The binder covered a surface of strands, loops and a helix on the exosome complex component Rrp4 from Methanosphaera stadtmanae, where aromatic and charged side chains lay close together. The binder was a 119-residue nanobody, and residues were numbered sequentially along each chain. All structures and changes in binding were computed, and none was checked by measurement.

Target sequence: MIFVENKEIVLPGSLLTDNNYKLGRGTYKENGKIYSSITGLVYFESEQIKVIPLKDTYSPNYGDLVIGRVTGSSYSSWSIDINSTYHGFLPTTELYDKNEPNINNIINIKDMLLLRVANVDEINRVKLTLRSRGLGKFNQGTIIKVKQPTIHFLSEENAFLTTMIQEYTYTDVIIGKNGLIWINGLKENIERIIEIIELIEKEEPLKHNLIKHIQSMILNPK

Starting binder: DVQLVESGGGLVQAGGSLRLSCAASGFTFSDDKMYWGRQAPGKGREWVSGINPDGSRTAYAKSVKGRFTISRDNAKNTLYLQMNNLKPEDTALYYCARREPNFTPYIYWGQGTQVTVSS

Structure prediction before any mutation:
């Protein structure tokens, strides 16, 4: 039996279902029943149930794609702000395989990087990596901060909208799990994409015509 | 090594035309989105135009739409910008740029070619 509707706001301890689902973020199982552990929006996705927090605090997980800002440099690592209560670090050895031996000339304080979470330890230290294809330093574009439900909306629930944006507005979009989005393209189209994102954040609970309205904004420039 | 070499800039009177070229090497040109950007004196870089890998989609800044035409010749690894009805406001250093598909946030820029439009 399912006790809440998809995208219903739930609280810690809310009973979600007694059906067998794979547990996702923000859920726990007790006595054969699945509950929310946080305040957020519940999602039933295929065979998984999860709760996306309403709060704007990012909690790092292994494998997450994140956008980080360099805040410090040492002999052995860079300190990275990943839009979380926990700071990330990037070992200096991450650049050896990229044929860039002078690390201080490549990565500087305030640089913005595309990274993956390699490890989150028990004291919430976040090890980051550049050792995947497509990771590295941003040298152009605009980075905006959005709420976690907006990340889920654009990257998982309605990924086709992000594809439409890139194709029809001739823009590049990279979505970080940590609530940062990188956008590159013509100034007018960046401004339009920011308006679309602001609309999503205001009207997420009121989704009747939201998708159609967004599609119209993508297809019909001002 | 990736190389982008712009040419075709110069001094032109308002209302005139220029055609910019960008010779590309060191990558598979036909796989990448290509852009023209410009930087006017005392201002930051701005995108002017873009074109997708097969040339089927193009984009233009409002300030140049209807006057500038981007094109590419994938057989010659060359990007073009036809600029008509030039205005003094178009005076800038013009760069071609590439965006590697499907990864890296890094955008490769050329050295630039100067366009000066006199009134």
């Amino acid at each position: 039996m399912i006790f809440v509707e998809n995208k219903e706001i739930v609280l810690p301890g809310s009973l979600l279902t007694d059906n067998n689902y794979k547990l996702g973020r923000g859920t726990y199982k007790e006595n054969g029943k699945i509950y929310s552990s946080i305040t957020g929006l519940v999602y039933f996705e295929s065979e998984q149930i999860k709760v996306i927090p309403l709060k704007d605090t990012y909690s790092p997980n292994y494998g997450d794609l994140v956008i980080g800002r360099v805040t410090g440099s040492s002999y052995s690592s860079w300190s990275i702000d990943i839009n979380s209560t926990y700071h990330g670090f990037l070992p200096t050895t991450e650049l050896y395989d990229k044929n860039e031996p002078n690390i201080n000339n490549i990565i500087n304080i305030k640089d913005m990087l595309l990274l993956r979470v390699a490890n989150v330890d028990e004291i919430n230290r976040v090890k980051l990596t550049l050792r995947s294809r497509g990771l590295g330093k941003f040298n152009q574009g605009t980075i905006i901060k959005v709420k976690q439900p907006t990340i889920h909306f654009l990257s998982e629930e309605n990924a086709f909208l992000t594809t439409m944006i890139q194709e029809y507005t001739y823009t590049d979009v990279i979505i970080g799990k940590n609530g940062l989005i990188w956008i590159n393209g013509l100034k007018e189209n960046i401004e339009r994409i920011i308006e679309i994102i602001e609309l999503i954040e205001k009207e997420e609970p009121l989704k009747h015509n939201l998708i159609k309205h967004i599609q119209s904004m993508i297809l019909n420039p001002k | 090594d990736v190389q982008l070499v712009e040419s075709g800039g110069g001094l032109v009177q308002a209302g005139g035309s220029l055609r910019l070229s960008c010779a590309a090497s060191g990558f598979t040109f036909s796989d990448d989105k290509m852009y023209w950007g410009r930087q006017a004196p005392g201002k930051g870089r701005e995108w002017v135009s873009g074109i997708n890998p097969d040339g089927s989609r193009t984009a233009y800044a409002k300030s140049v739409k209807g006057r500038f035409t981007i094109s590419r010749d994938n057989a010659k690894n060359t990007l073009y910008l036809q600029m008509n009805n030039l205005k003094p406001e178009d005076t800038a250093l013009y760069y071609c740029a590439r965006r590697e598909p499907n990864f890296t946030p890094y955008i490769y820029w050329g050295q630039g070619t100067q366009v000066t439009v006199s009134s």

At the start, binder Lys33 and Arg99 formed salt bridges with target Asp172, while CDR1 and CDR2 surrounded target Tyr170. Each candidate was compared with the reference, the best design up to that point.

Against the starting reference, candidate 1 (Arg99 to Lys, Glu100 to Gly, Thr104 to Pro) was predicted to lose on binding. Of these CDR3 residues, only Arg99 had made substantial contacts, with target Asp172 and Trp182. The candidate could not be placed reliably, so whether lysine replaced them was unclear.

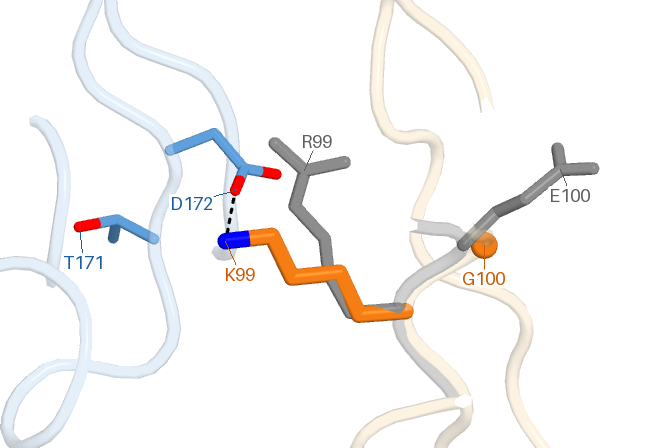
Arg99 to Lys and Glu100 to Gly, with old side chains gray, new ones orange, and target Thr171 and Asp172 blue. Here and below, any dashes link polar atoms that lie close in one sampled model; a bond that most other predictions lack is treated as absent in the text.

For candidate 2, Phe103 to Gln, the prediction was worse binding. The CDR3 ring had rested against target Arg133, a contact that a polar amide may have replaced poorly in this setting, although the new geometry was uncertain.

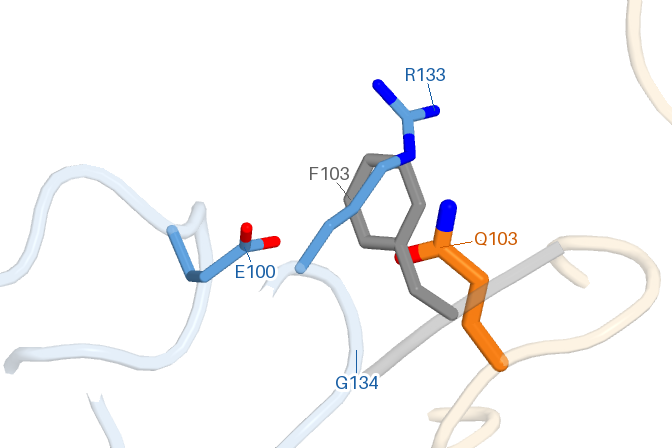
Phe103 to Gln, with target Glu100, Arg133 and Gly134.

In candidate 3 (Arg99 to Gly, Phe103 to Glu, Thr104 to Pro), the modelled hold on the target was weaker. The edits removed a salt bridge to target Asp172 and the ring beside target Arg133, and no dependable structure showed what took their place.

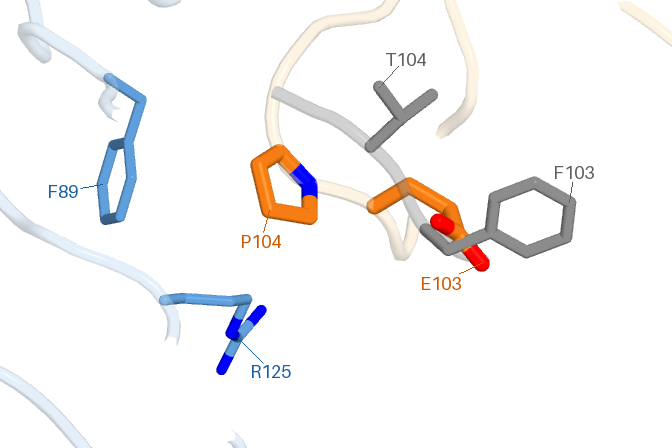
Thr104 to Pro and Phe103 to Glu, with target Phe89 and Arg125.

Candidate 4 (Lys33 to Phe, Thr104 to Tyr, Pro105 to Tyr) lowered the predicted affinity. Phenylalanine could not pair with target Asp172, and tyrosine may have been too large where Pro105 had nestled against target Leu114 and Phe138. The binding mode remained unresolved.

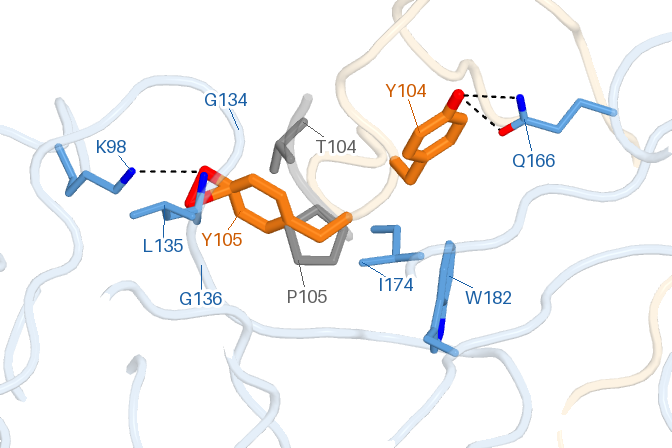
Pro105 to Tyr and Thr104 to Tyr, with target Gly134, Ile174 and Trp182.

Candidate 5 (Lys33 to Ser, Asn52 to Trp, Ile107 to Leu) was expected to bind less well than the reference. Asn52 and Ile107 had made backbone hydrogen bonds to target Tyr170 and Asn139, respectively. Such bonds can survive substitution, so the missing Lys33 charge was a plausible cause, though the new contacts were unknown.

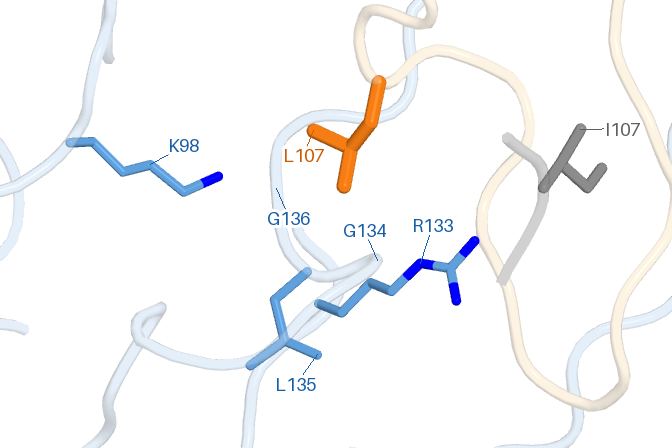
Ile107 to Leu, with target Arg133, Gly134 and Leu135.

For candidate 6 (Ser30 to Asp, Lys33 to Arg, Pro105 to Tyr), the computed result was poorer binding. Ser30 had made no stable contact, and arginine preserved the charge facing target Asp172. Its different shape or the loss of proline packing may have mattered, but the complex was too uncertain to tell.

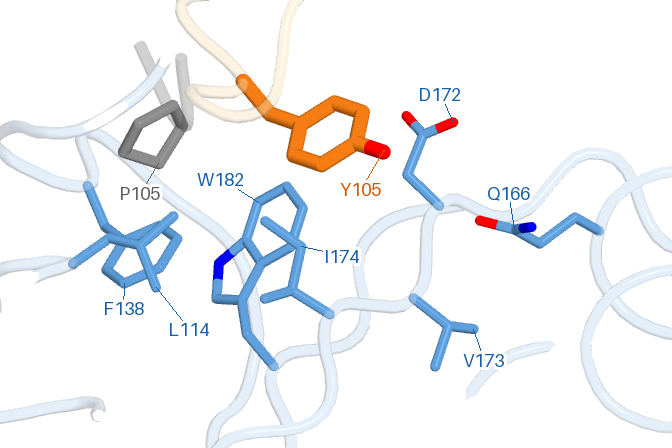
Pro105 to Tyr, with target Leu114, Phe138 and Trp182.

In candidate 7 (Met34 to Thr, Asn52 to Phe, Pro101 to Ile), the predicted grip was stronger. CDR2 position 52 traded a backbone hydrogen bond to target Tyr170 for packing against target Tyr170 and Glu167. Thr34 kept its backbone bond to that tyrosine, and Ile101 made no lasting contact. The added aromatic surface was thus the likeliest explanation, though it was not isolated. All three edits entered the reference.

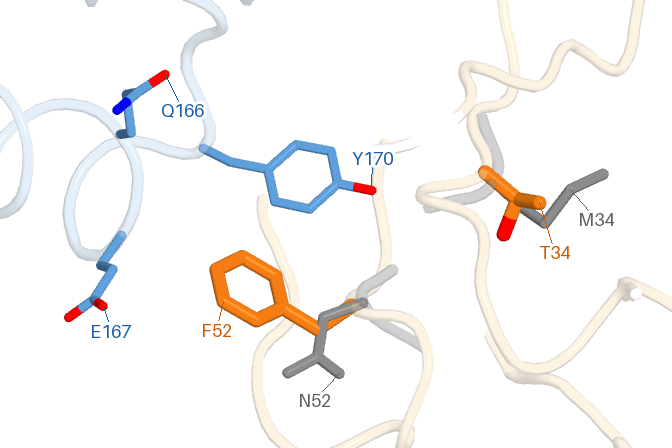
Asn52 to Phe and Met34 to Thr, with target Gln166, Glu167 and Tyr170.

Candidate 8 (Asp31 to Asn, Phe103 to Gln, Thr104 to Pro) sharply reduced the computed affinity. Only Phe103 had engaged the target appreciably, at Arg133. With no trustworthy new structure, the contacts did not explain so large a loss.

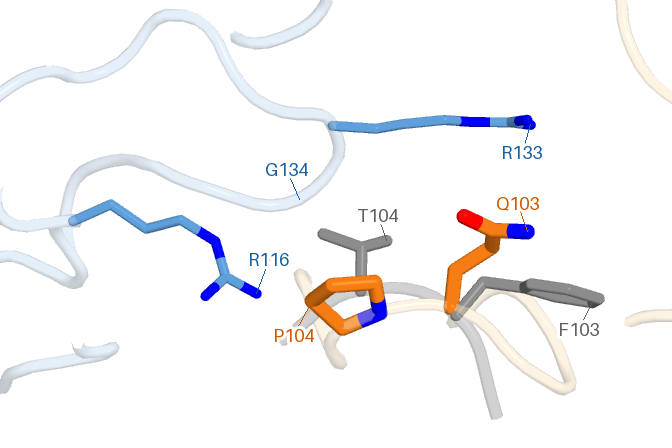
Phe103 to Gln and Thr104 to Pro, with target Arg116, Arg133 and Gly134.

Candidate 9 (Asn102 to Gly, Phe103 to Gln, Thr104 to Pro) roughly tied with the reference on predicted binding. The binder shifted, letting Gln103 hydrogen-bond to the backbone of target Val173 and Ile175 while Pro104 lay against target Leu65 and Leu114. Binder Lys33, however, lost its salt bridge, and Thr34 its backbone bond. Gains in CDR3 apparently offset losses in CDR1, and the edits were not kept.

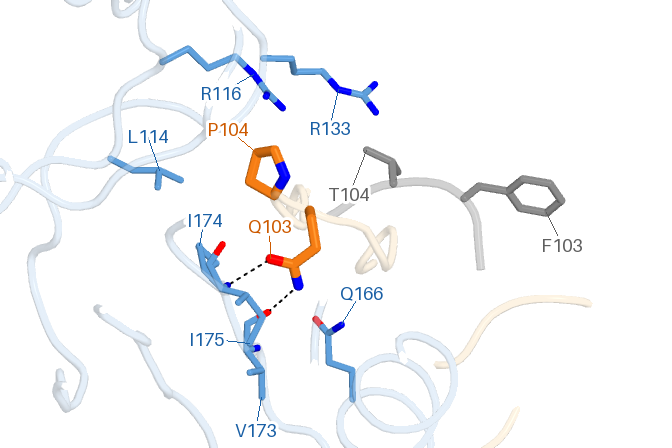
Phe103 to Gln and Thr104 to Pro, with target Leu114, Val173 and Ile175.

For candidate 10 (Thr34 to Met, Phe52 to Asn, Arg99 to Lys), worse binding was predicted. The ring against target Glu167 and Tyr170 was gone, and Lys99 reached target Asp172 without forming a salt bridge. Either loss could have contributed.

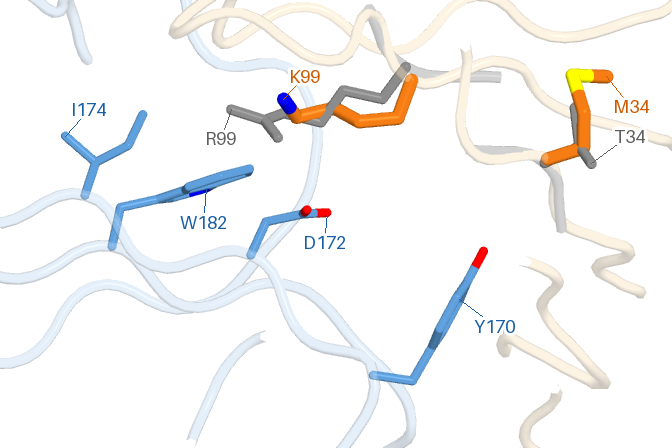
Arg99 to Lys and Thr34 to Met, with target Tyr170, Asp172 and Trp182.

In candidate 11 (Phe29 to Ser, Arg99 to Ser, Thr104 to Pro), the modelled hold tightened. Ser99 made a hydrogen bond to target Asp172 in place of the salt bridge, Pro104 grazed target Leu65, and position 29 still had no steady partner. The binder moved, adding hydrogen bonds from Lys33 to the target Thr171 backbone and from Tyr35 to target Asn184, which lost its bond with binder Trp47. A smaller side chain and a stiffer loop may together have allowed this reseating. The candidate became the reference.

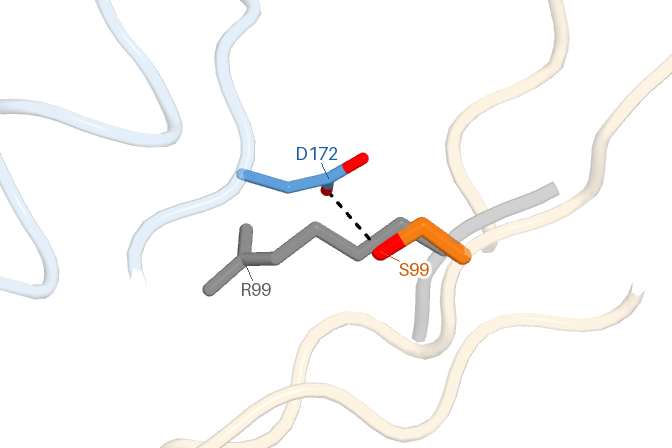
Arg99 to Ser, with target Asp172.

Candidate 12 (Thr34 to Trp, Tyr35 to Lys, Gly50 to Phe) greatly weakened the expected affinity. Tyr35 had bonded to target Asn184, while Thr34 and Gly50 had bordered target Tyr170. Two bulky rings may have distorted this region, although no credible complex emerged to show it.

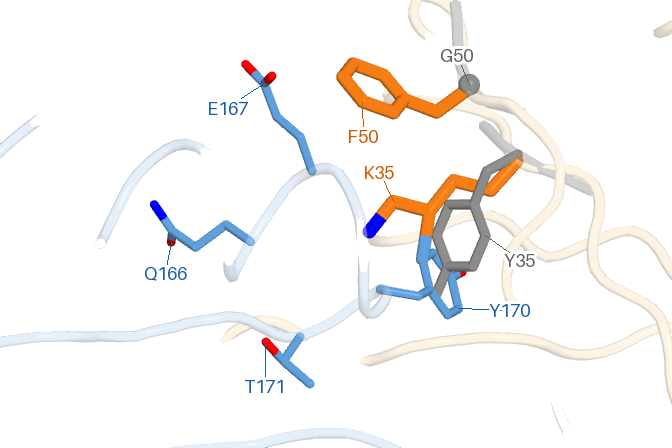
Tyr35 to Lys and Gly50 to Phe, with target Glu167, Tyr170 and Thr171.

Against the reference, candidate 13 (Glu100 to Asp, Phe103 to His, Tyr106 to Trp) lost heavily on predicted binding. In the reseated reference, Glu100 formed a salt bridge with target Arg133, and Tyr106 leaned on the same arginine. A shorter acid and a larger ring may have spoiled that fit, but the candidate's placement and the histidine's role were uncertain.

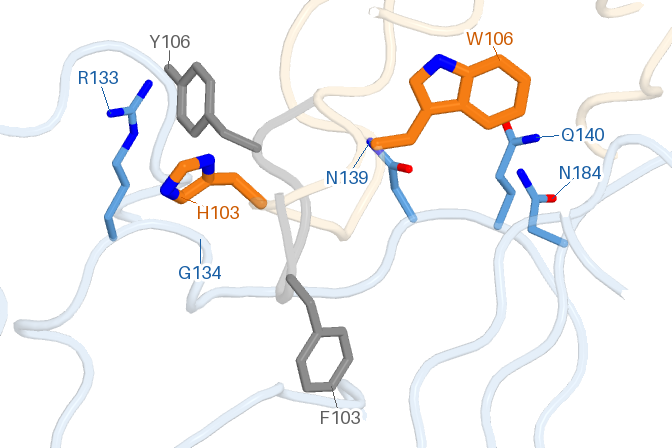
Tyr106 to Trp and Phe103 to His, with target Arg133, Gly134 and Asn139.

For candidate 14, Phe103 to Gln, the prediction was better binding. The ring had by now moved onto target Ser155, Thr162 and Ile175, whereas glutamine merely brushed target Val173, so added contacts did not explain the gain. A flexible amide perhaps suited these partly polar surroundings. The edit that had hurt the starting design was now carried forward.

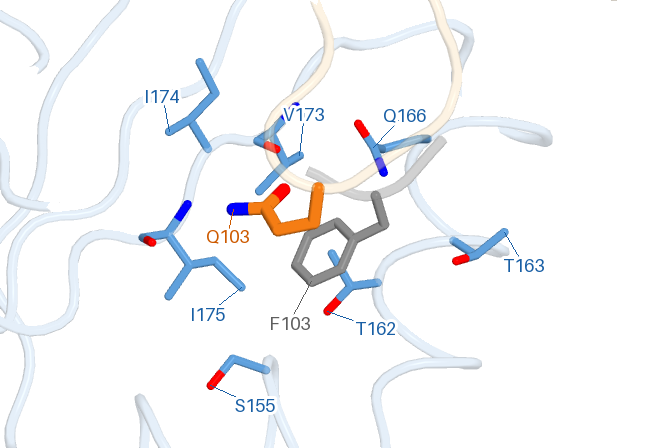
Phe103 to Gln, with target Ser155, Thr162, Val173 and Ile175.

In candidate 15, Asp31 to Asn, the computed hold was essentially unchanged. Neither side chain at this CDR1 position engaged the target consistently, which suggested that its charge mattered little here. Contacts gained elsewhere brought no clear benefit, and the reference was retained.

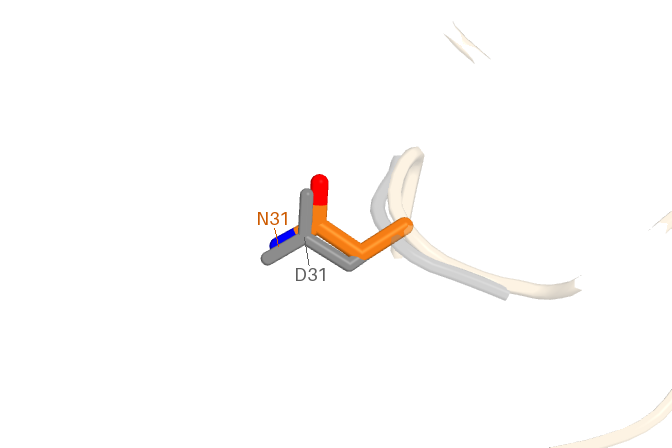
Asp31 to Asn, with no target residue close enough to be drawn.

Candidate 16 (Lys33 to Tyr, Phe52 to Thr, Gln103 to Val) cut the predicted affinity severely. Its orientation was undetermined, but losing both the charge facing target Asp172 and the ring against target Tyr170 probably mattered more than the marginal Gln103 contact.

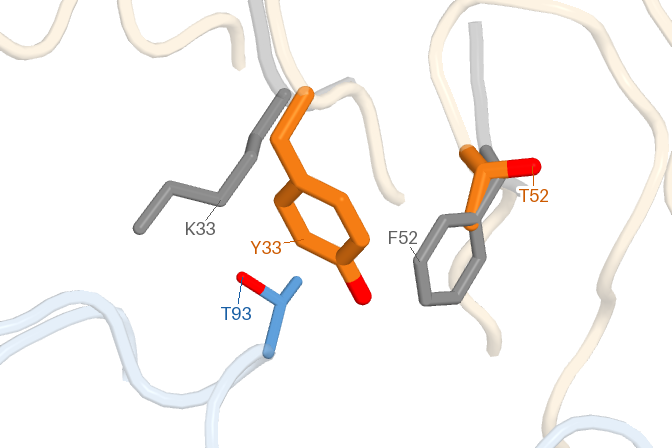
Lys33 to Tyr and Phe52 to Thr, with target Thr93.

Candidate 17 (Thr34 to Ile, Phe52 to Leu, Glu100 to Tyr) fell far behind the reference in modelled binding. Leucine lacked the flat face that had met target Tyr170, and tyrosine could not form a salt bridge with target Arg133. Both were plausible causes, though no reliable arrangement was found.

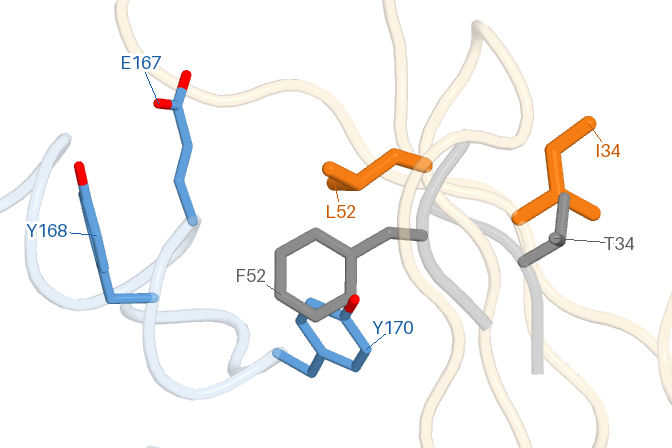
Phe52 to Leu and Thr34 to Ile, with target Glu167, Tyr168 and Tyr170.

For candidate 18 (Phe52 to Asn, Glu100 to Gly, Gln103 to Phe), weaker binding was expected. None of the new residues kept a stable contact, and as the binder shifted, Lys33 and Thr34 also let go of target Tyr170. The result was consistent with a reliance on target Tyr170 and Arg133.

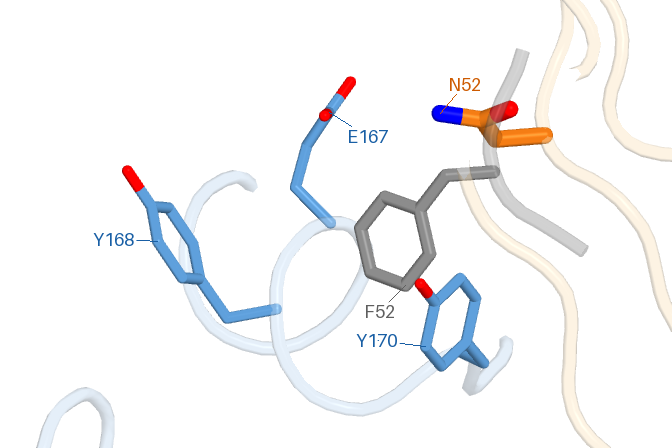
Phe52 to Asn, with target Glu167, Tyr168 and Tyr170.

The best design overall was candidate 14, which carried Phe29 to Ser, Met34 to Thr, Asn52 to Phe, Arg99 to Ser, Pro101 to Ile, Phe103 to Gln and Thr104 to Pro. It was predicted to bind far better than the start, and its interface was modelled with moderate confidence.

Final binder: DVQLVESGGGLVQAGGSLRLSCAASGFTSSDDKTYWGRQAPGKGREWVSGIFPDGSRTAYAKSVKGRFTISRDNAKNTLYLQMNNLKPEDTALYYCARSEINQPPYIYWGQGTQVTVSS

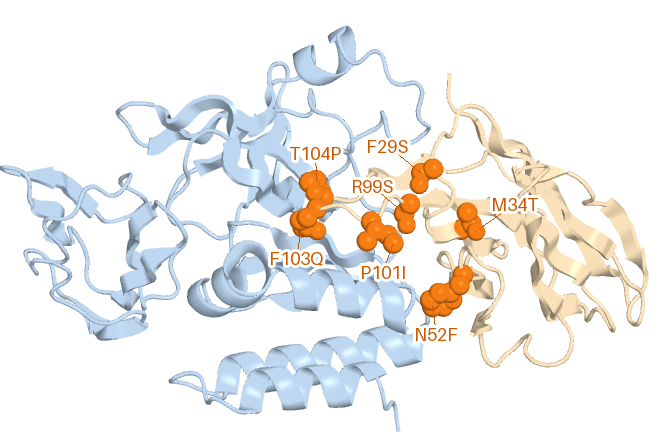
The final complex, with the target pale blue, the binder pale orange, and side chains that differ from the start as orange spheres.

The predictions favored a binder anchored on target Tyr170 and Asp172, using lysine at 33, an aromatic ring at 52, and hydrogen-bonding hydroxyls at Tyr35 and Ser99. They also favored meeting target Arg133 with Glu100, Tyr106 and Tyr108, and covering target Leu65, Ile174 and Trp182 with nonpolar Pro104, Pro105 and Ile107. Framework Arg45, Tyr95 and Trp109 added support around target Gln140.

The predictions disfavored every candidate that replaced Lys33, Phe52 or Glu100, or put large rings at 34, 50 or 105, although these edits always came with others. Glutamine at 103 was favored only in the reseated binder, so its value depended on the rest of the design.